# A nanobody on the HicB antitoxin of Photobacterium kishitanii

## The covered surface

The nanobody covers a patch of strands and loops on a type II toxin-antitoxin system HicB family antitoxin from Photobacterium kishitanii, where exposed hydrophobic side chains lie among acidic ones. All structures and effects on binding described here come from computational prediction, not laboratory testing.

Target sequence, possibly one domain of the protein: MKYLYPVAIELGDEKTAYGVCFPDLDGCFTAGDTYDEALINAPDAIDMYLEDLADNGKTPPIPTKIEAHINDPEYVVFLWSIIEIDVSPYMGGQ

Starting nanobody (VHH) sequence: QVQLQESGGGLVQAGGSLRLSCAASGNISRILVHGWYRQAPGKEREFVAAIFPIGFTKYADSVKGRFTISRDNAKNTVYLQMNSLKPEDTAVYYCASASLGYWGQGTQVTVSS

Predicted structure:
């Protein structure tokens, strides 16, 4: 079973990391030194977050569609991507 | 490696204010994403607030309008200004950096009615 999570990446530079957040995953954050590294780190951050939810008896949040977020003024400086995650390991109760 | 140290917790009456600090030390080459989380006895840890390198902030709905996260890059310190405190805000508050790989030891906040 696979979910597609929207991911928002704040562009960084020599002094700032590329910060990553996920609209559907409150409190899930990661970063990278480049855009590519931030995007590579994103799946691992999601897996850690979903594992923590599963340890507390919660199932993965259902993803929203990226179209719900792309015009949100809170994210105006962010670039968007979509991350596919196999959520089968985190479906508590199976 | 990066070490995080929280401070500023304590006992406060409902309606009062506290300011938490999270000092970062170690090999810090860039401004990172920082977050605050809290855990009350018998409850799971919950997200409170985060600040991104360029200044984007995010808050849990339960604290919006009452808490403010900020950063002083010269001191490598992140702050959580907590106003209009409620008994429900009683918890151990943890700061974290990046993908949860760096956590502080926590600071107790107790809000009395």
């Amino acid at each position: 079973m696979k979910y597609l999570y929207p991911v928002a990446i704040e562009l960084g530079d020599e002094k700032t990391a590329y910060g990553v957040c996920f609209p559907d995953l409150d409190g899930c954050f990661t970063a990278g030194d480049t855009y590519d590294e931030a995007l590579i780190n994103a799946p691992d951050a999601i897996d850690m977050y979903l594992e923590d939810l599963a340890d507390n008896g919660k199932t993965p949040p259902i993803p929203t569609k990226i179209e719900a977020h792309i015009n949100d003024p809170e994210y105006v400086v962010f670039l968007w991507s979509i991350i596919e995650i196999d959520v089968s390991p985190y479906m508590g109760g199976q | 490696q990066v070490q995080l140290q929280e401070s500023g917790g304590g006992l406060v009456q409902a309606g009062g204010s506290l300011r938490l600090s999270c000092a970062a030390s170690g090999n810090i080459s860039r401004i990172l994403v920082h977050g605050w989380y809290r855990q009350a006895p018998g409850k799971e840890r919950e997200f409170v607030a985060a600040i991104f390198p360029i200044g984007f902030t995010k808050y849990a709905d339960s604290v919006k309008g009452r808490f403010t996260i900020s950063r002083d890059n010269a001191k490598n310190t992140v702050y959580l200004q907590m106003n209009s405190l409620k008994p429900e805000d009683t918890a151990v508050y943890y700061c974290a950096s990046a993908s949860l790989g760096y956590w502080g030891q926590g600071t107790q906040v107790t809000v009395s009615s």

Numbering runs sequentially along each chain, without an antibody scheme. At the outset, CDR2 lies across the target's Glu10, Gly19 to Cys21, Phe29 and Phe78. CDR1 meets the target stretch from Asp13 to Ala17, CDR3 touches target Thr30, and the framework covers target Asp26 and Gly27.

Each design is made from, and compared with, the best so far, called the incumbent. Mutations are always in the binder, and the residues they contact belong to the target.

## CDR1 and the tip of CDR2

The first design combines R30G, P53G and I54V. Binder Arg30 forms a salt bridge with target Asp33 and hydrogen bonds to the backbones of Asp13, Glu14 and Asp33. Pro53 rests on Thr16 and Ala17, and Ile54 on Glu10. With these mutations, predicted binding weakens. Gly30 only grazes Lys15, Gly53 trades its packing for a backbone hydrogen bond to Glu10, and Val54 keeps Glu10 while adding Val77. Lost side chains and looser loops could both contribute.

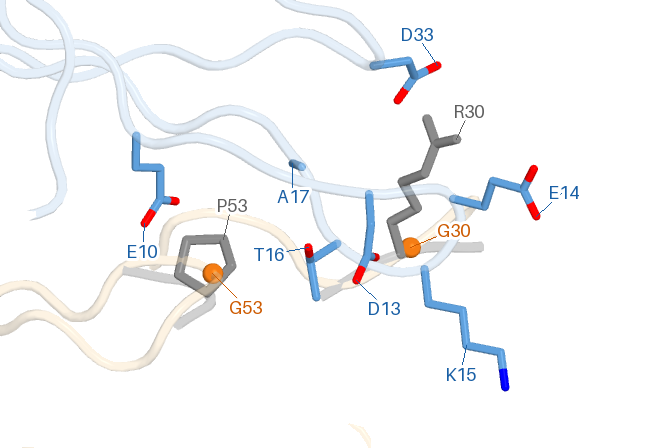
R30G and P53G near target Glu10, Asp13 to Ala17 and Asp33, with old side chains gray, new ones orange and target residues blue. Only one of the repeated predictions is pictured each time, with dashes for its possible hydrogen bonds; the description keeps to bonds found in a majority of the models.

Next come I28T, I54A and S99N. Binder Ile28 has no steady contact, Ile54 packs on Glu10 and hydrogen bonds to it through the backbone, and Ser99 touches Thr30. Following these mutations, the modelled complex is more stable, and this design becomes the incumbent. The mutated positions keep the same partners. Elsewhere, binder Leu32 gains Ala17 and Ala31 and Pro53 gains Gly19, while Arg30 lets go of Asp13 to Lys15. The loops may be seated better, though no single mutation can be credited.

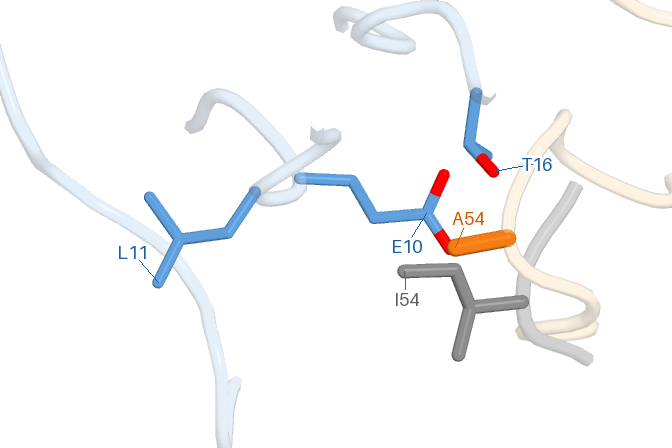
I54A beside target Glu10, Leu11 and Thr16.

A54G removes the methyl group of binder Ala54, which packs on Glu10. For this variant, the predicted strength of binding persists, and the incumbent stays. Gly54 loses the packing but keeps the backbone hydrogen bond to Glu10, suggesting that the main chain matters more here than the methyl.

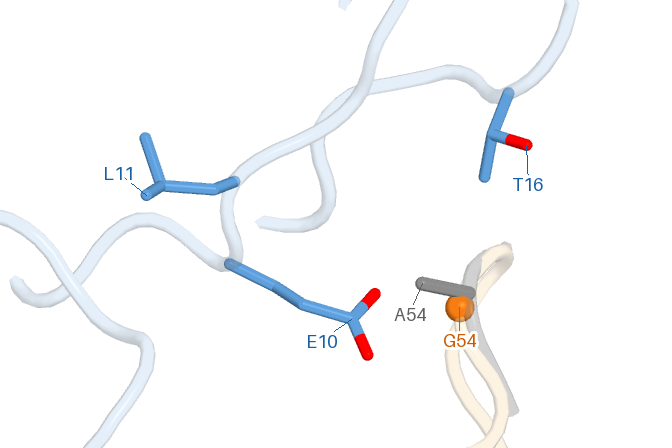
A54G beside target Glu10, Leu11 and Thr16.

## CDR2 and the flanks of target Phe29

K58Y and A98I alter two binder residues that lean on target Phe29, of which Lys58 also forms a salt bridge with Glu74. The predicted binding outlook is strongly negative. Tyr58 and Ile98 both still touch Phe29, but the salt bridge is gone. Binder Val33 also loses Phe29, Phe47 loses Asp26, and Phe56 stops packing on Glu10. The missing charge pair, crowding around Phe29, or both may be responsible.

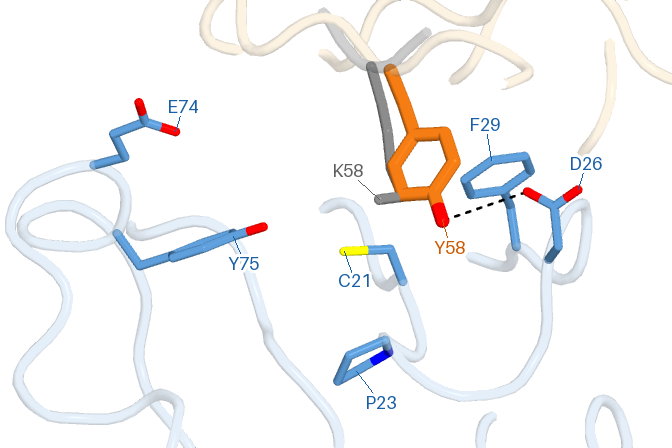
K58Y near target Asp26, Phe29, Glu74 and Tyr75.

P53H and A54K put larger, polar side chains where binder Pro53 packs on Ala17 and Gly19 and Ala54 holds Glu10. With this pair, computed binding weakens. His53 finds no steady partner. Lys54 hydrogen bonds to Thr16 and the Leu11 backbone, but the backbone bonds to Glu10 from binder positions 54 and 56 both disappear. The new polar contacts seem a poor exchange for the original fit of the loop.

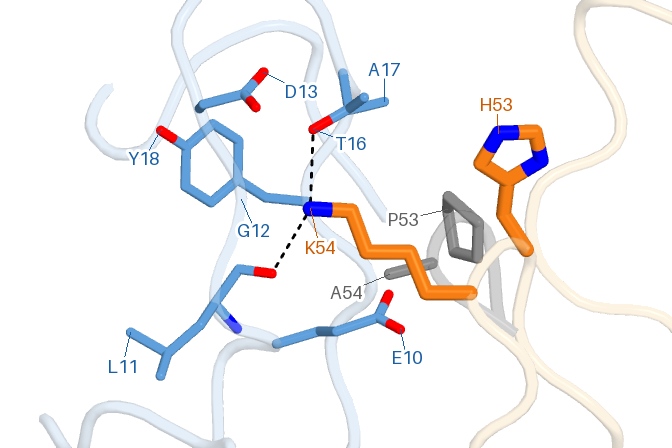
A54K and P53H near target Glu10, Leu11, Thr16 and Ala17.

Another design carries F56G, A98D and N99S. Binder Phe56 packs on Glu10 and bonds to it through the backbone, Ala98 touches Phe29, and Asn99 touches Thr30. Following these mutations, the complex is predicted to be less stable. Gly56 keeps only the backbone bond, Asp98 just brushes Phe29 and Thr30, and Ser99 has no steady contact. Binder Arg30 gains contacts, but Leu32 leaves Ala17 and Ala31. Thinner packing at several sites is a plausible cause.

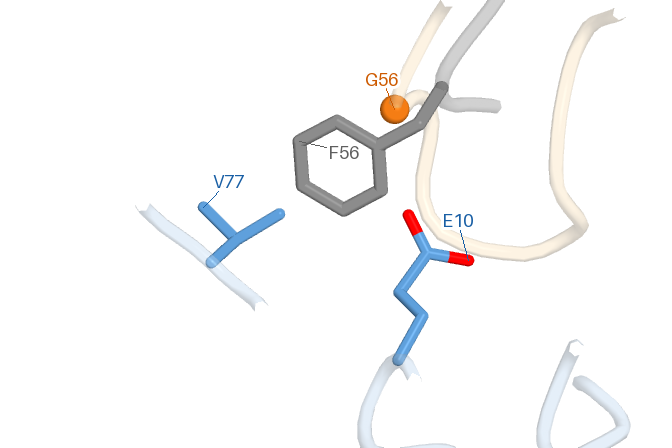
F56G beside target Glu10 and Val77.

F52M, P53R and F56L rework CDR2. Binder Phe52 spans Glu10, Gly19, Val20, Cys21, Phe29 and Phe78, while Pro53 sits on Ala17 and Gly19 and Phe56 on Glu10. For this variant, the expected strength of binding shrinks. The pose shifts: Met52 loses Phe29 among other partners, Arg53 reaches Glu10 and Thr16, and Leu56 lies against Cys21, Glu74, Tyr75 and Phe78. The framework loses its hydrogen bond to Gly27 and the salt bridge from binder Glu44 to target Lys58, so changes in the loop may be unseating distant contacts.

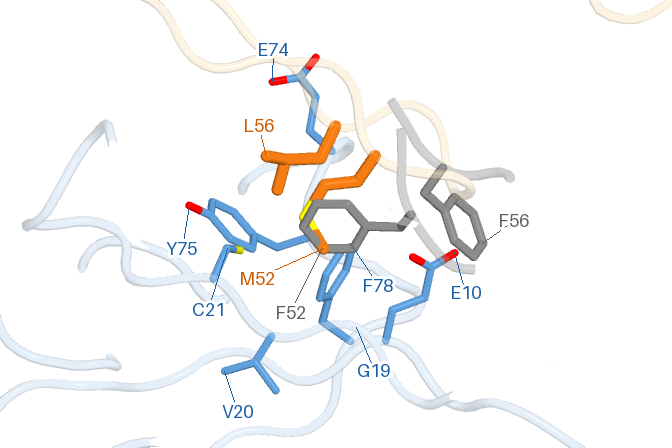
F52M and F56L near target Glu10, Gly19 to Cys21, Glu74, Tyr75 and Phe78.

## The patch by target Phe78 and Glu10

F52L alone replaces the binder ring that spans Glu10, Gly19 to Cys21, Phe29 and Phe78. The predicted binding outlook is positive, and this design becomes the incumbent. Leu52 gives up Val20 and Cys21 but keeps the rest, including both phenylalanines. A compact hydrophobic side chain may fit against these rings more comfortably, even though it touches less of the target.

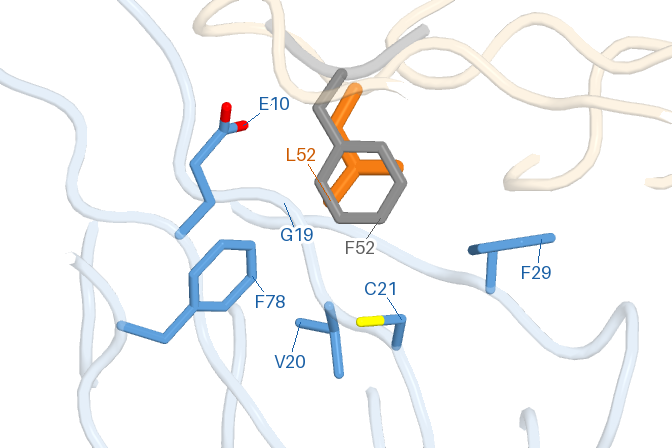
F52L among target Glu10, Gly19 to Cys21, Phe29 and Phe78.

F56D changes binder Phe56, which now packs on Glu10, Glu74 and Phe78. With F56D, predicted binding weakens. Asp56 retains Phe78 and the backbone bond to Glu10 but packs on neither glutamate, and binder Lys58 loses a hydrogen bond to Tyr75. A carboxylate placed near these acidic residues is probably repelled.

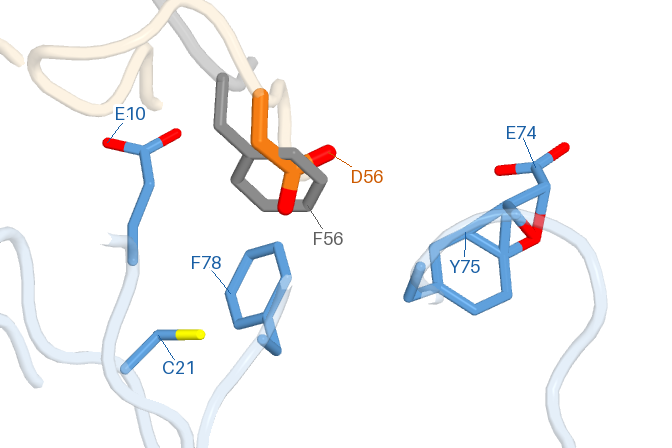
F56D near target Glu10, Glu74, Tyr75 and Phe78.

F56S replaces the same ring, again in contact with Glu10, Glu74 and Phe78. Following F56S, the modelled complex is more stable, making this the incumbent. Ser56 keeps the backbone bond to Glu10, adds a side-chain hydrogen bond to it, and still touches Phe78. Binder Lys58 swaps its bond to Tyr75 for one to the Glu74 backbone and gains Phe78, while Leu52 loses Gly19. The likely advantage is a small, neutral hydrogen bond donor, which neither aspartate nor glycine offers as a side chain.

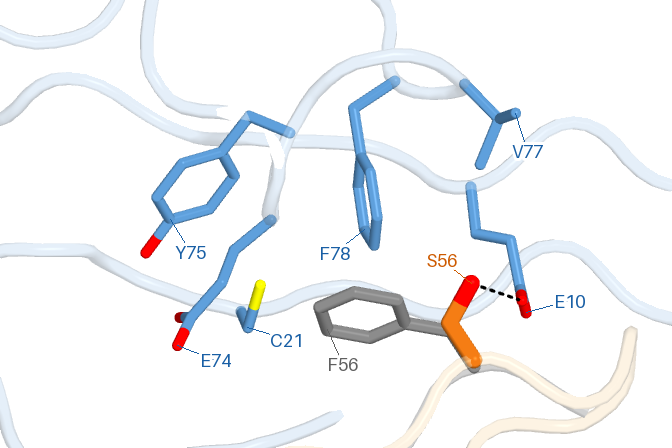
F56S near target Glu10, Glu74, Tyr75 and Phe78.

L52F and P53E alter binder Leu52, which packs on Glu10, Phe29 and Phe78, and Pro53, which packs on Ala17 and Gly19. For this variant, the computed strength of binding shrinks. Phe52 regains its broad footprint, and Glu53 touches Thr16 and bonds to the Ala17 backbone. However, binder Ala54 and Gly55 lose their backbone bonds to Glu10, which suggests a distorted loop tip. Either mutation could contribute.

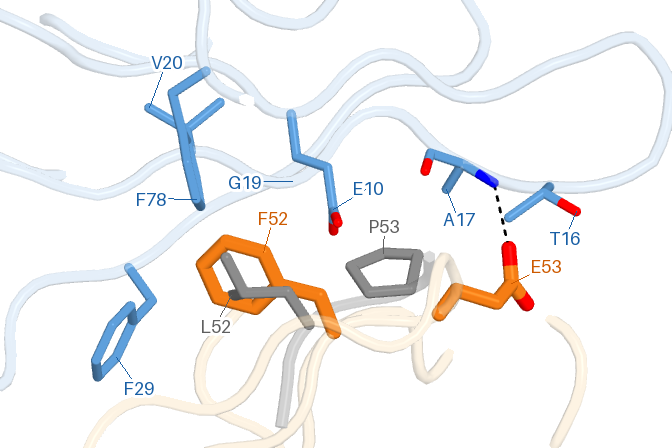
L52F and P53E near target Glu10, Thr16, Ala17, Gly19, Phe29 and Phe78.

## The strand at target Thr30

L32K and A98E introduce charges where binder Leu32 packs on Ala17 and Ala31 and Ala98 on Phe29. The predicted binding outlook is positive, and the pair enters the incumbent. Lys32 keeps both alanines, and Glu98 extends to Thr30. Binder Asn99 now makes a backbone-to-backbone hydrogen bond with Phe29, bonds to Thr30 instead of packing on it, and touches Met48. Neither new charge forms a salt bridge with the target, so the gain may come from better placement of CDR3.

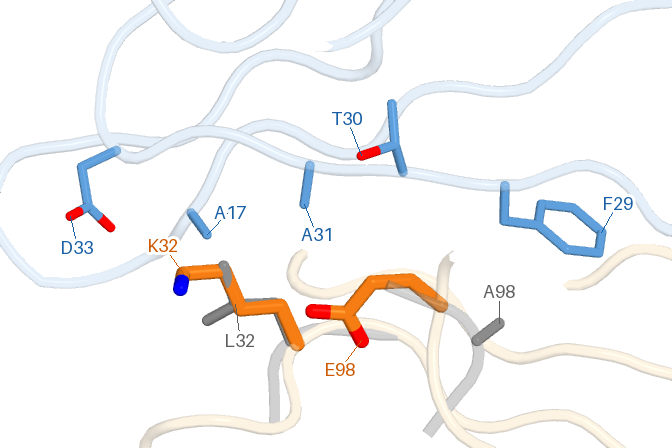
L32K and A98E near target Ala17, Phe29, Thr30, Ala31 and Asp33.

## The center of the interface

P53L changes only binder Pro53, the residue resting on Ala17 and Gly19. With P53L, predicted binding weakens sharply. Leu53 packs on Thr16 and Ala17 but misses Gly19. Binder Asn99 loses Met48, while Ser56 gains packing on Glu10. These modest changes hardly explain so large a drop, but proline's rigid ring may set the shape of CDR2, consistent with every design that replaces it faring worse.

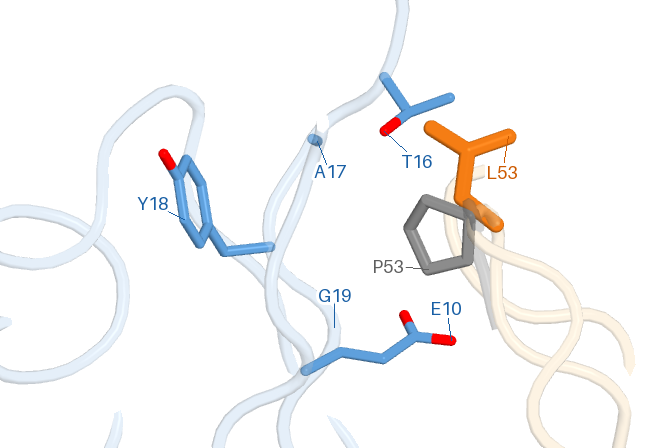
P53L near target Glu10 and Thr16 to Gly19.

L52N puts an amide of similar size in place of binder Leu52, against Glu10, Phe29 and Phe78. Following L52N, the complex is predicted to be far less stable. No reliable pose emerges, so the new contacts are unknown. Burying a polar group against aromatic rings is probably costly.

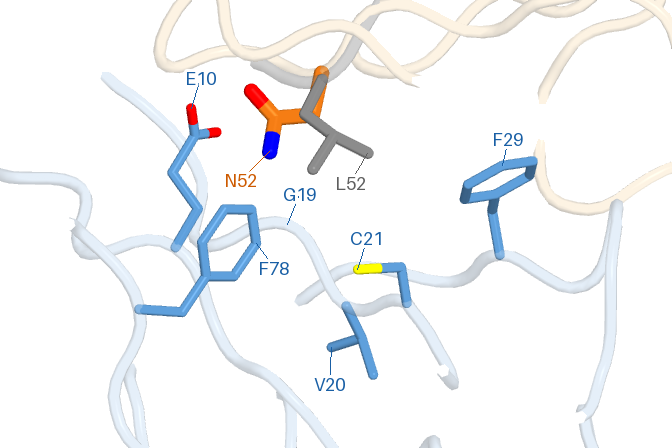
L52N laid onto the earlier design's pose, near target Glu10, Gly19 to Cys21, Phe29 and Phe78.

V33L lengthens binder Val33, which packs on Phe29. For the V33L variant, the expected strength of binding shrinks. Leu33 touches the same residue, so the contacts do not explain the result. The space may simply suit the shorter valine.

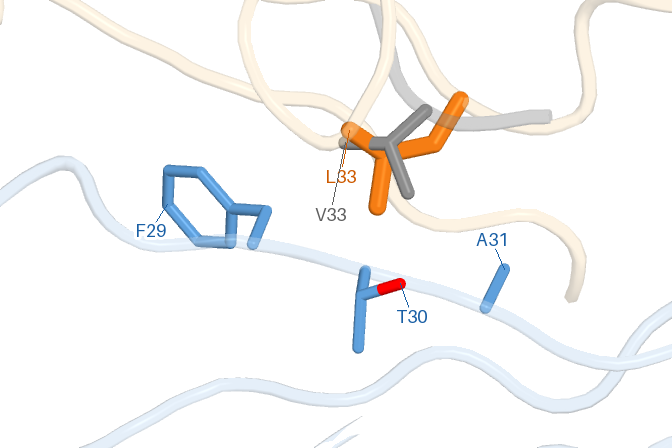
V33L beside target Phe29, Thr30 and Ala31.

L52H brings a polar ring to the site where binder Leu52 meets Glu10, Phe29 and Phe78. The predicted binding outlook is strongly negative. His52 covers Gly19 to Cys21 and both phenylalanines but loses Glu10, and binder Asn99 loses Met48. Since phenylalanine is tolerated here, polarity is a likelier problem than ring shape.

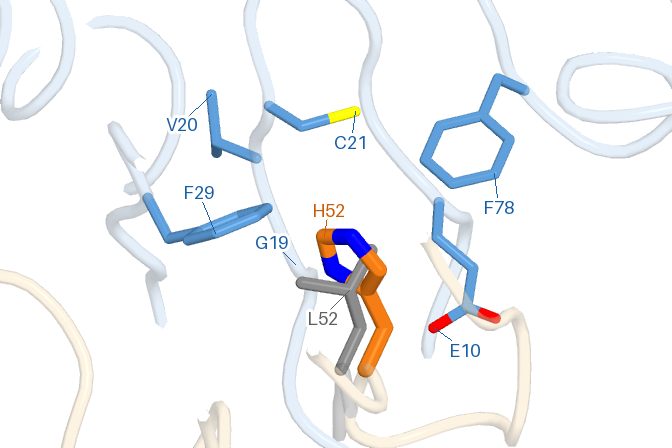
L52H among target Glu10, Gly19 to Cys21, Phe29 and Phe78.

A50G, L52N and A54R come together. Binder Ala50 packs on Phe29, Leu52 on Glu10, Phe29 and Phe78, and Ala54 holds Glu10. With these mutations, computed binding weakens greatly, and the binder has no dependable placement. L52N does this on its own, so little can be inferred about the other two, except that they do not rescue it.

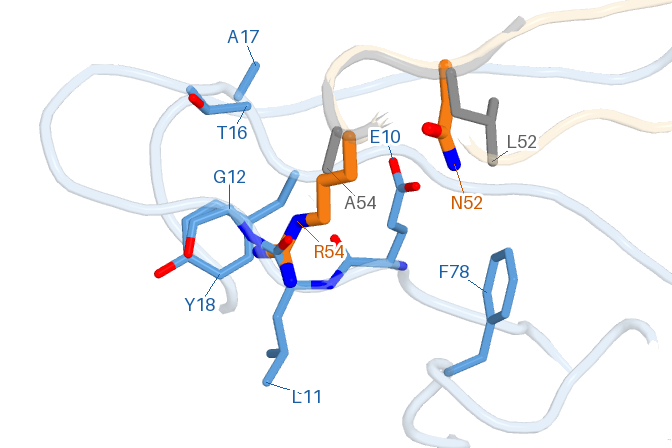
A54R and L52N laid onto the earlier design's pose, near target Glu10, Leu11, Thr16, Ala17 and Phe78.

## The whole interface

The best design carries I28T, L32K, F52L, I54A, F56S, A98E and S99N. Its modelled interface is confident, and it is predicted to bind far better than the starting nanobody.

Final sequence: QVQLQESGGGLVQAGGSLRLSCAASGNTSRIKVHGWYRQAPGKEREFVAAILPAGSTKYADSVKGRFTISRDNAKNTVYLQMNSLKPEDTAVYYCASENLGYWGQGTQVTVSS

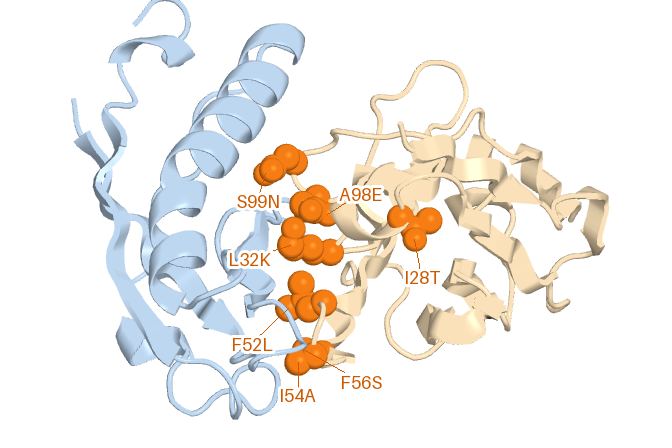
The final complex, with the target pale blue, the binder pale orange and side chains that differ from the start as orange spheres.

The predictions favor a close hydrophobic fit around target Phe29 and Phe78. Binder Leu52 touches both, while Val33, Phe47 and Ala50 also surround Phe29. At target Glu10, they favor backbone hydrogen bonds from binder positions 54 to 56, with proline at 53, alanine or glycine at 54, and a small neutral donor, serine, at 56.

The favored rim is more polar. Binder Lys58 lies along target Phe29, Tyr75 and Phe78, and Asn99 bonds to Phe29 and Thr30. Binder Lys32 and Glu98 are supported only as a pair. Framework residues Glu44, Arg45 and Lys64 form salt bridges with target Lys58, Asp52 and Glu74 respectively, though none is tested by mutation.

Above all, the predictions argue against polar side chains at binder position 52 and against replacing Pro53. They also disfavor aspartate at 56, leucine at 33, and the combination of tyrosine at 58 with isoleucine at 98.